# Nanobody mutations at a tryptophan-centred site on a DUF551 protein

A loop tryptophan was the most distinctive residue of this site on the target, a DUF551 domain-containing protein from Cytophagales. The binder was a 118-residue nanobody. All structures and binding outcomes were computed rather than measured.

Target sequence: MSRQAMINLITTIPASNFKTWELAERVLRRCDGTTDWDEVDREGTNQGKEWLWFIRCHRLPKKPLTDSVCFMIYSGRVRGYFHIVSSGRAQEWVDKGYLLEDKPSGYVVVMANWVAIPESEQTEYSGFQGWRYTEKQP

Starting nanobody: EVQLVESGGGLVQPGGSLRLSCAASGFTFSDYSLSWVRQAPGKGLEWIGRINSKGSTLYNPSLQSLVTISRDNSKNTLYLQMNSLRAEDTATYYCARGSSNDASLAYWGQGTTVTVSS

Numbering is sequential along each chain and follows no antibody scheme. In the starting model, binder framework residues Val37, Leu45 and Trp47 surrounded that tryptophan, target Trp51. The binder's CDR3 loop lay against target Asn17, Trp53, Phe54 and Leu99. Each step mutated the reference, meaning the best design so far.

## Step 1: glycine 98 to aspartate

Binder Gly98, in CDR3, had no steady target contact. When aspartate was examined here, predicted binding was greatly diminished. No reliable pose emerged, and the reference stood. The loop may have lacked room for a charged side chain.

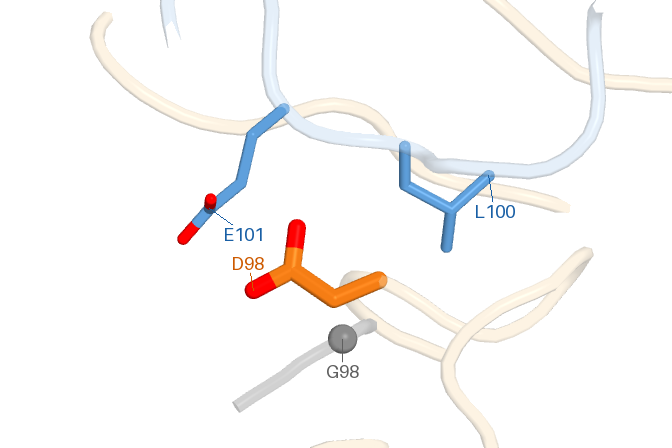
Glycine 98 to aspartate, overlaid on the earlier pose near target Leu100 and Glu101, with the old residue gray, the new orange and the target's blue. In every panel, a dashed line is a polar contact in that particular model; the description keeps to bonds found in a majority of the models.

## Step 2: aspartate 102 to serine, serine 104 to asparagine

In CDR3, Asp102 grazed target Phe54, Ile55 and Arg56, while Ser104 rested on target Trp53 and hydrogen-bonded to the Phe54 backbone. The predicted effect of mutating both was about neutral, leaving the reference unchanged.

In a shifted pose, Ser102 met target Phe54 and hydrogen-bonded to the Tyr98 backbone, whereas Asn104 had no steady partner. Binder Val37 and Trp47 left target Trp51, but new CDR3 contacts with target Ser16, Trp53 and Leu100 may have compensated.

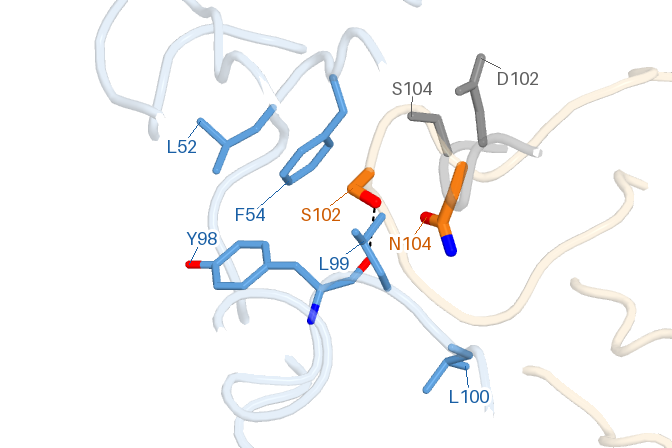
Aspartate 102 to serine and serine 104 to asparagine, with target Phe54, Tyr98 and Leu100.

## Step 3: serine 53 to threonine, tyrosine 107 to lysine

Ser53 in CDR2 hydrogen-bonded to the target's Asp102, and Tyr107 in CDR3 lay against target Asn17. Modelling suggested that these mutations greatly loosened binding, and they were dropped. The variant could not be placed confidently, so either contact might have been disturbed.

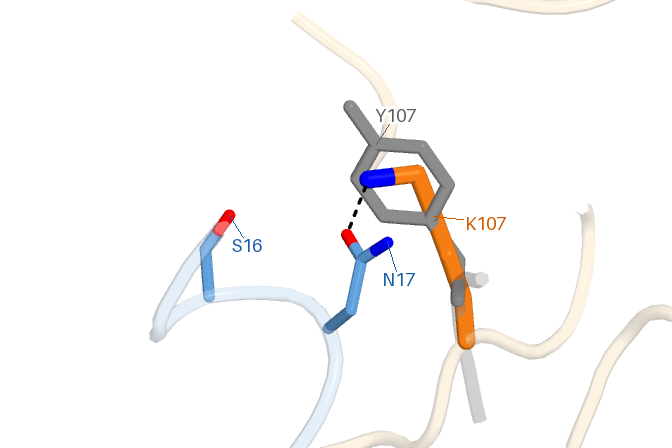
Tyrosine 107 to lysine, with target Ser16 and Asn17.

## Step 4: aspartate 102 to isoleucine

Binder Asp102 only brushed target Phe54, Ile55 and Arg56. The isoleucine variant was expected to bind more weakly than the reference and was set aside. The pose moved, and Ile102 reached target Trp51 while binder Val37 and Trp47 lost it. The branched side chain may have competed with the framework for this ring.

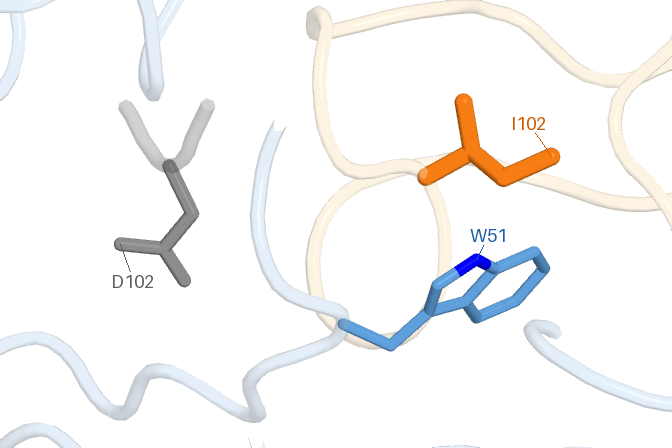
Aspartate 102 to isoleucine, with target Trp51.

## Step 5: arginine 50 to leucine

Arg50 in CDR2 leaned on target Leu100. In silico, leucine lowered affinity sharply, so arginine stayed. No dependable pose was found. Although leucine suits a nonpolar partner, it may have lacked arginine's reach.

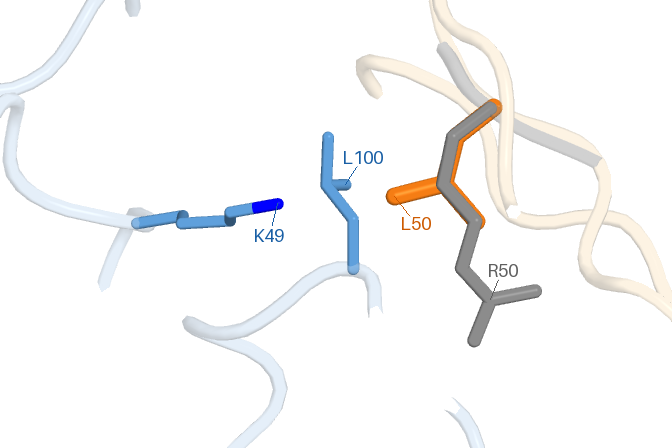
Arginine 50 to leucine, overlaid on the earlier pose near target Lys49 and Leu100.

## Step 6: serine 100 to isoleucine, serine 104 to proline

Binder Ser100 skimmed target Arg56 and Glu101, and binder Ser104 engaged target Trp53 and Phe54. The computed result for this variant was a large loss relative to the reference, which was kept. The pose was uncertain. Proline removes the hydrogen-bonding hydroxyl and restricts the backbone, a plausible cost, though isoleucine could have contributed.

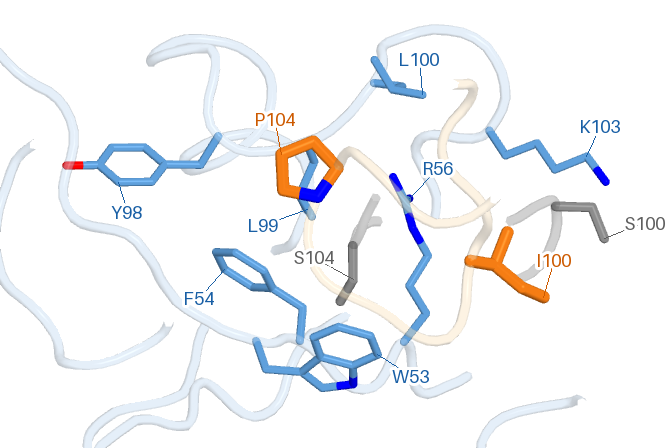
Serine 100 to isoleucine and serine 104 to proline, with target Trp53, Phe54, Arg56 and Tyr98.

## Step 7: alanine 103 to glycine, serine 104 to proline

Binder Ala103 touched target Phe54 and Leu99, beside the hydrogen bond made by binder Ser104. With both mutated, predicted binding was greatly diminished, and neither mutation was retained. No trustworthy pose resulted. Adjacent glycine and proline may have reshaped the stretch of CDR3 facing the target strand.

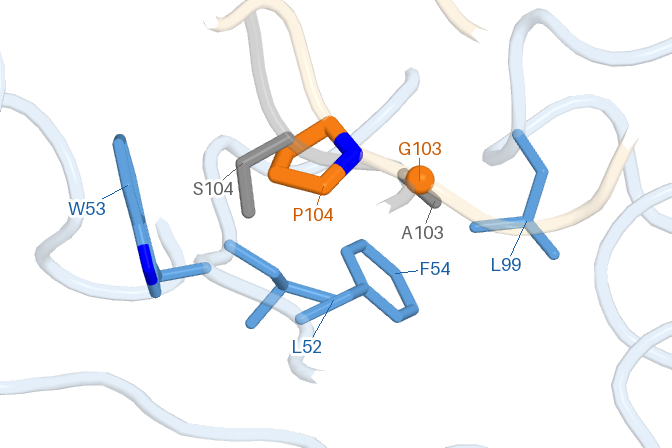
Alanine 103 to glycine and serine 104 to proline, overlaid on the earlier pose near target Trp53, Phe54 and Leu99.

## Step 8: arginine 97 to leucine, alanine 106 to serine

Binder Arg97 had no steady target partner, while binder Ala106 touched target Trp53 and hydrogen-bonded through its backbone to Asn17. The predicted effect on binding was a reduction, so the reference stood. Without a reliable pose, the contacts offered no explanation.

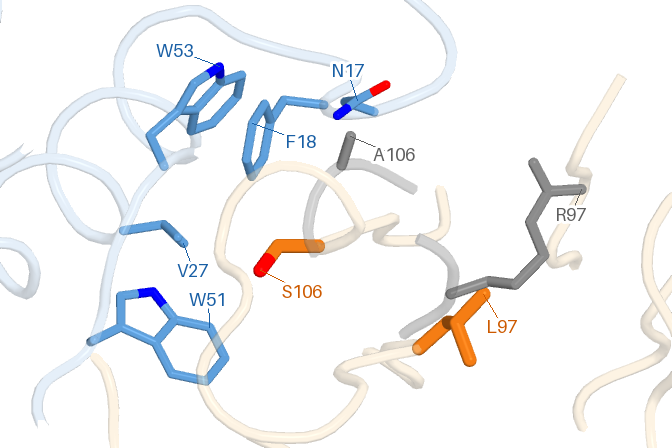
Arginine 97 to leucine and alanine 106 to serine, with target Asn17, Trp51 and Trp53.

## Step 9: lysine 54 to aspartate, serine 104 to proline

Lys54 in CDR2 just reached the target's Asp102, and binder Ser104 held the target strand at Trp53 and Phe54. Modelling suggested much looser binding for the variant, which had no convincing pose and was discarded. Repulsion between aspartates was possible, but proline 104 was common to three large losses, making it the likelier cause despite never being tested alone.

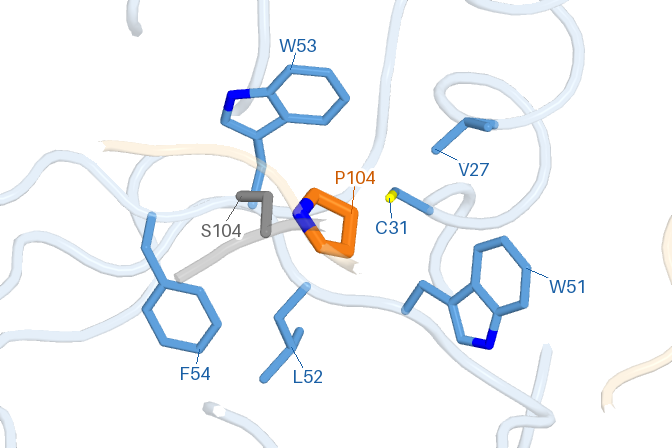
Serine 104 to proline, with target Trp51, Trp53 and Phe54.

## Step 10: asparagine 101 to proline, alanine 106 to asparagine

Binder Asn101 grazed target Arg56 and Glu101, and binder Ala106 contacted target Asn17 and Trp53. The variant was expected to bind more strongly and became the reference.

Pro101 lay lightly against target Lys49 and Glu50, and Asn106 kept the backbone bond to target Asn17. Binder Tyr107 gained target Ser16, while binder Arg50 left target Leu100. Proline may have steadied a favorable loop shape, but neither mutation was isolated.

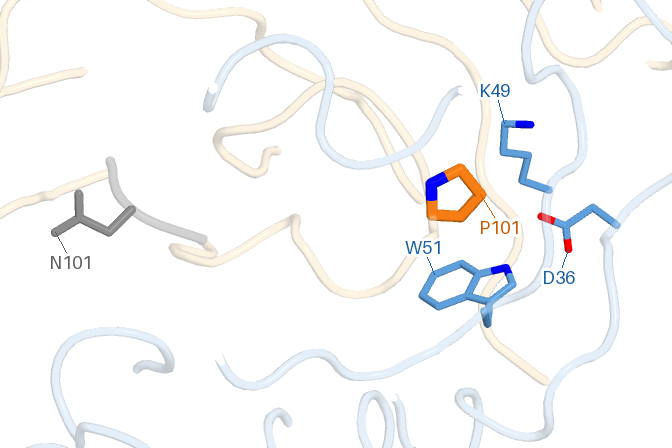
Asparagine 101 to proline, with target Asp36, Lys49 and Trp51.

## Step 11: aspartate 31 to glycine, aspartate 102 to glycine

Asp31 in CDR1 had no steady contact, and binder Asp102 now rested on target Phe54. In silico, the two glycines raised affinity, and both were carried forward.

Gly31 still had no partner, while Gly102 lightly touched target Cys31, Trp51, Leu52 and Trp53. Binder Ser100 gained contact with target Lys49 and a hydrogen bond to the Tyr98 backbone. Removing a carboxylate may have let CDR3 settle against this largely nonpolar surface, although position 31 could also have mattered.

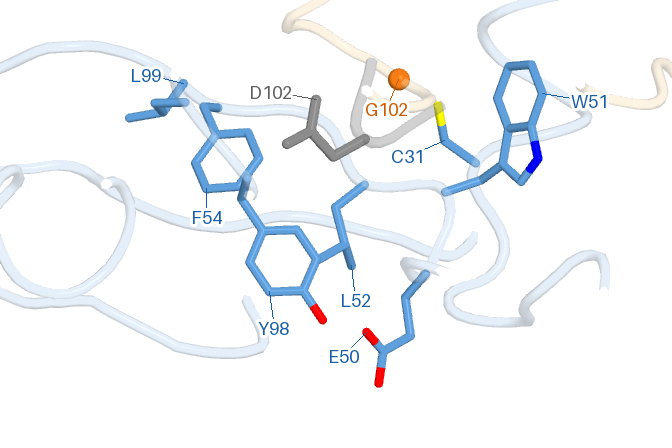
Aspartate 102 to glycine, with target Cys31, Trp51, Leu52 and Phe54.

## Step 12: glycine 102 to isoleucine, alanine 103 to isoleucine

Binder Gly102 sat near target Trp51, while binder Ala103 shared a backbone hydrogen bond with target Leu52 and touched Trp53 and Phe54. The computed result for two isoleucines was a large loss, and the reference was kept.

In the shifted pose, Ile102 only brushed target Glu50 and Leu52. Ile103 met target Phe54 and Leu99 without the backbone bond, and binder Ser100 lost its new contacts. The added bulk probably displaced the loop.

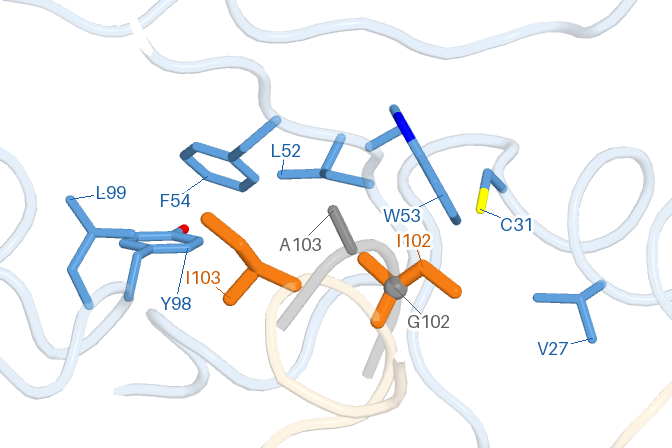
Glycine 102 and alanine 103 to isoleucine, with target Leu52, Trp53, Phe54 and Leu99.

## Step 13: serine 100 to alanine

Binder Ser100 touched target Lys49 and hydrogen-bonded to the Tyr98 backbone. When alanine was examined, predicted binding was enhanced, and this variant became the reference. Ala100 lay against target Tyr98. A small nonpolar contact was perhaps worth more than the hydrogen bond, since a hydroxyl must shed water to form one.

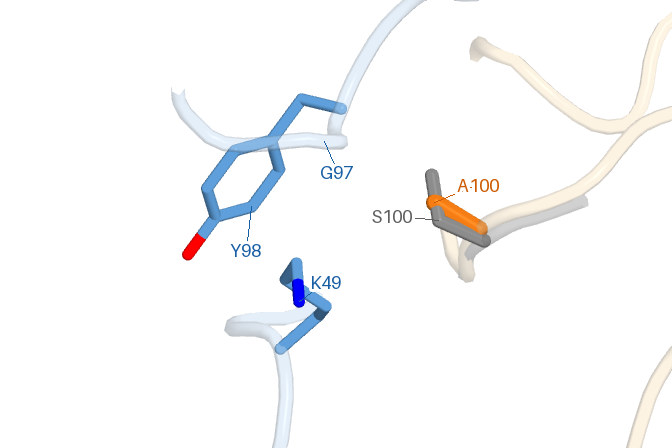
Serine 100 to alanine, with target Lys49, Gly97 and Tyr98.

## Step 14: proline 101 to aspartate, glycine 102 to isoleucine

Binder Pro101 now pressed against target Lys49 and Trp51, next to the lightly engaged Gly102. The predicted effect of replacing both was a large reduction in binding, so both stayed.

Asp101 formed a salt bridge with target Arg56, but the pose moved, Ile102 made only glancing contacts, and binder Ala103 lost target Trp53. The charge pair apparently could not offset the altered loop fit.

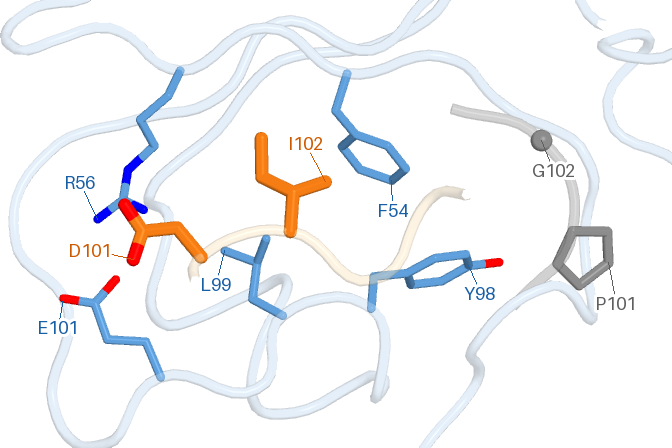
Proline 101 to aspartate and glycine 102 to isoleucine, with target Phe54, Arg56 and Leu99.

## Step 15: tyrosine 59 to arginine, serine 104 to lysine

Tyr59 in CDR2 grazed target Trp37, and binder Ser104 now only skimmed target Tyr98 and Leu99. The modelled complex suggested much looser binding, and the mutations were dropped. Arg59 remained marginal, while Lys104 lay against target Tyr98 and Leu99. Placing charge beside nonpolar residues may have been costly, but the contacts did not establish a cause.

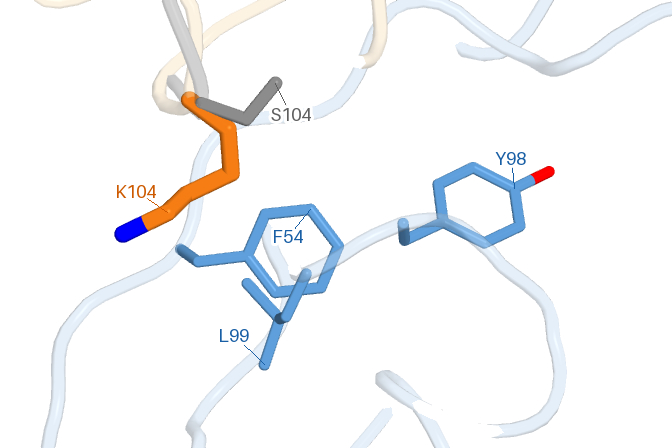
Serine 104 to lysine, with target Phe54, Tyr98 and Leu99.

## Step 16: tyrosine 107 to arginine

Binder Tyr107 rested on Ser16 and Asn17 in a target helix. The arginine variant was expected to bind about as well as the reference, which was retained. Arg107 still touched target Ser16 and hydrogen-bonded to Asn17, suggesting that this polar patch accepted either side chain.

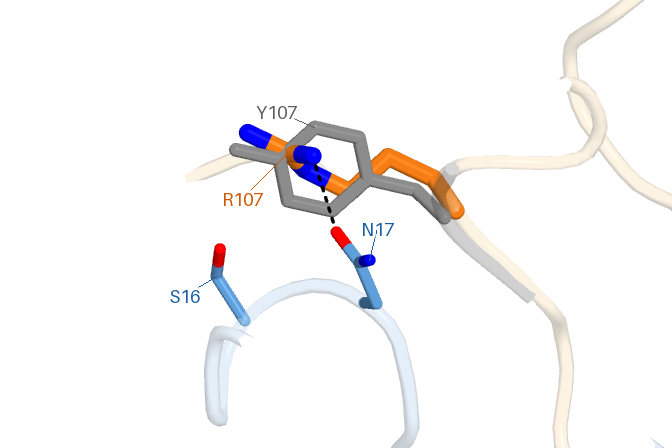
Tyrosine 107 to arginine, with target Ser16 and Asn17.

## Step 17: tyrosine 59 to leucine, glycine 102 to valine

Binder Tyr59 brushed target Trp37, and binder Gly102 skimmed target Cys31 and Trp51 through Trp53. In silico, the mutations lowered affinity sharply and were not kept. Leu59 stayed peripheral. Binder Val102 and Trp108 met target Trp51, but binder Ala103 lost target Trp53, again suggesting crowding at position 102.

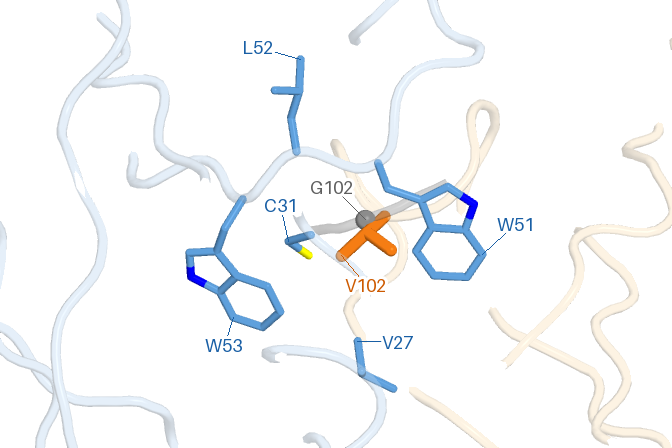
Glycine 102 to valine, with target Cys31, Trp51 and Trp53.

## The resulting design and what the target favored

The best design came from step 13, and its predicted binding was far better than the starting nanobody's, with a confidently modelled interface. It carried aspartate 31 to glycine, serine 100 to alanine, asparagine 101 to proline, aspartate 102 to glycine and alanine 106 to asparagine.

Final nanobody: EVQLVESGGGLVQPGGSLRLSCAASGFTFSGYSLSWVRQAPGKGLEWIGRINSKGSTLYNPSLQSLVTISRDNSKNTLYLQMNSLRAEDTATYYCARGSAPGASLNYWGQGTTVTVSS

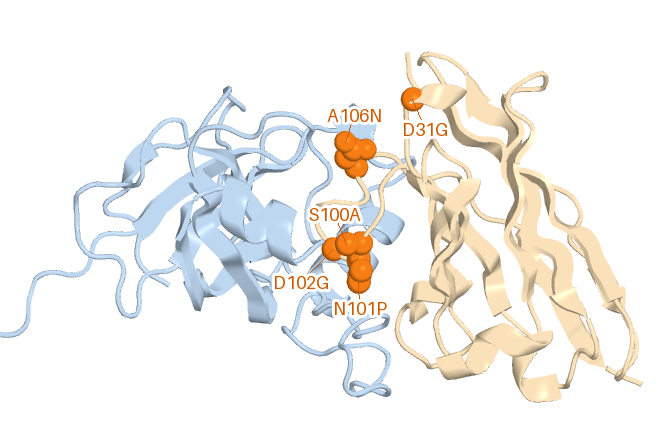
The final complex, with the target pale blue, the binder pale orange and the mutated side chains as orange spheres.

The predicted interface relied on a largely hydrophobic framework face, which was never mutated. Binder Val37 and Leu45 covered target Trp51, while binder Trp47, Asn60 and Pro61 met target Trp37. Binder Tyr94 and Trp108 lay against target Leu23. The backbones of binder Leu45, Trp47 and Trp108 hydrogen-bonded to target Arg30, Asp36 and Asn17, respectively.

In CDR3, the predictions favored compact, uncharged residues: alanine at 100 against target Tyr98, proline at 101 against target Lys49 and Trp51, glycine at 102, and alanine at 103 along target Leu52 through Phe54. Position 107 accepted tyrosine or arginine. The predictions disfavored aspartate at binder position 98, leucine at 50 and branched nonpolar side chains at 102. On the evidence of paired mutations only, they also argued against proline or lysine at 104.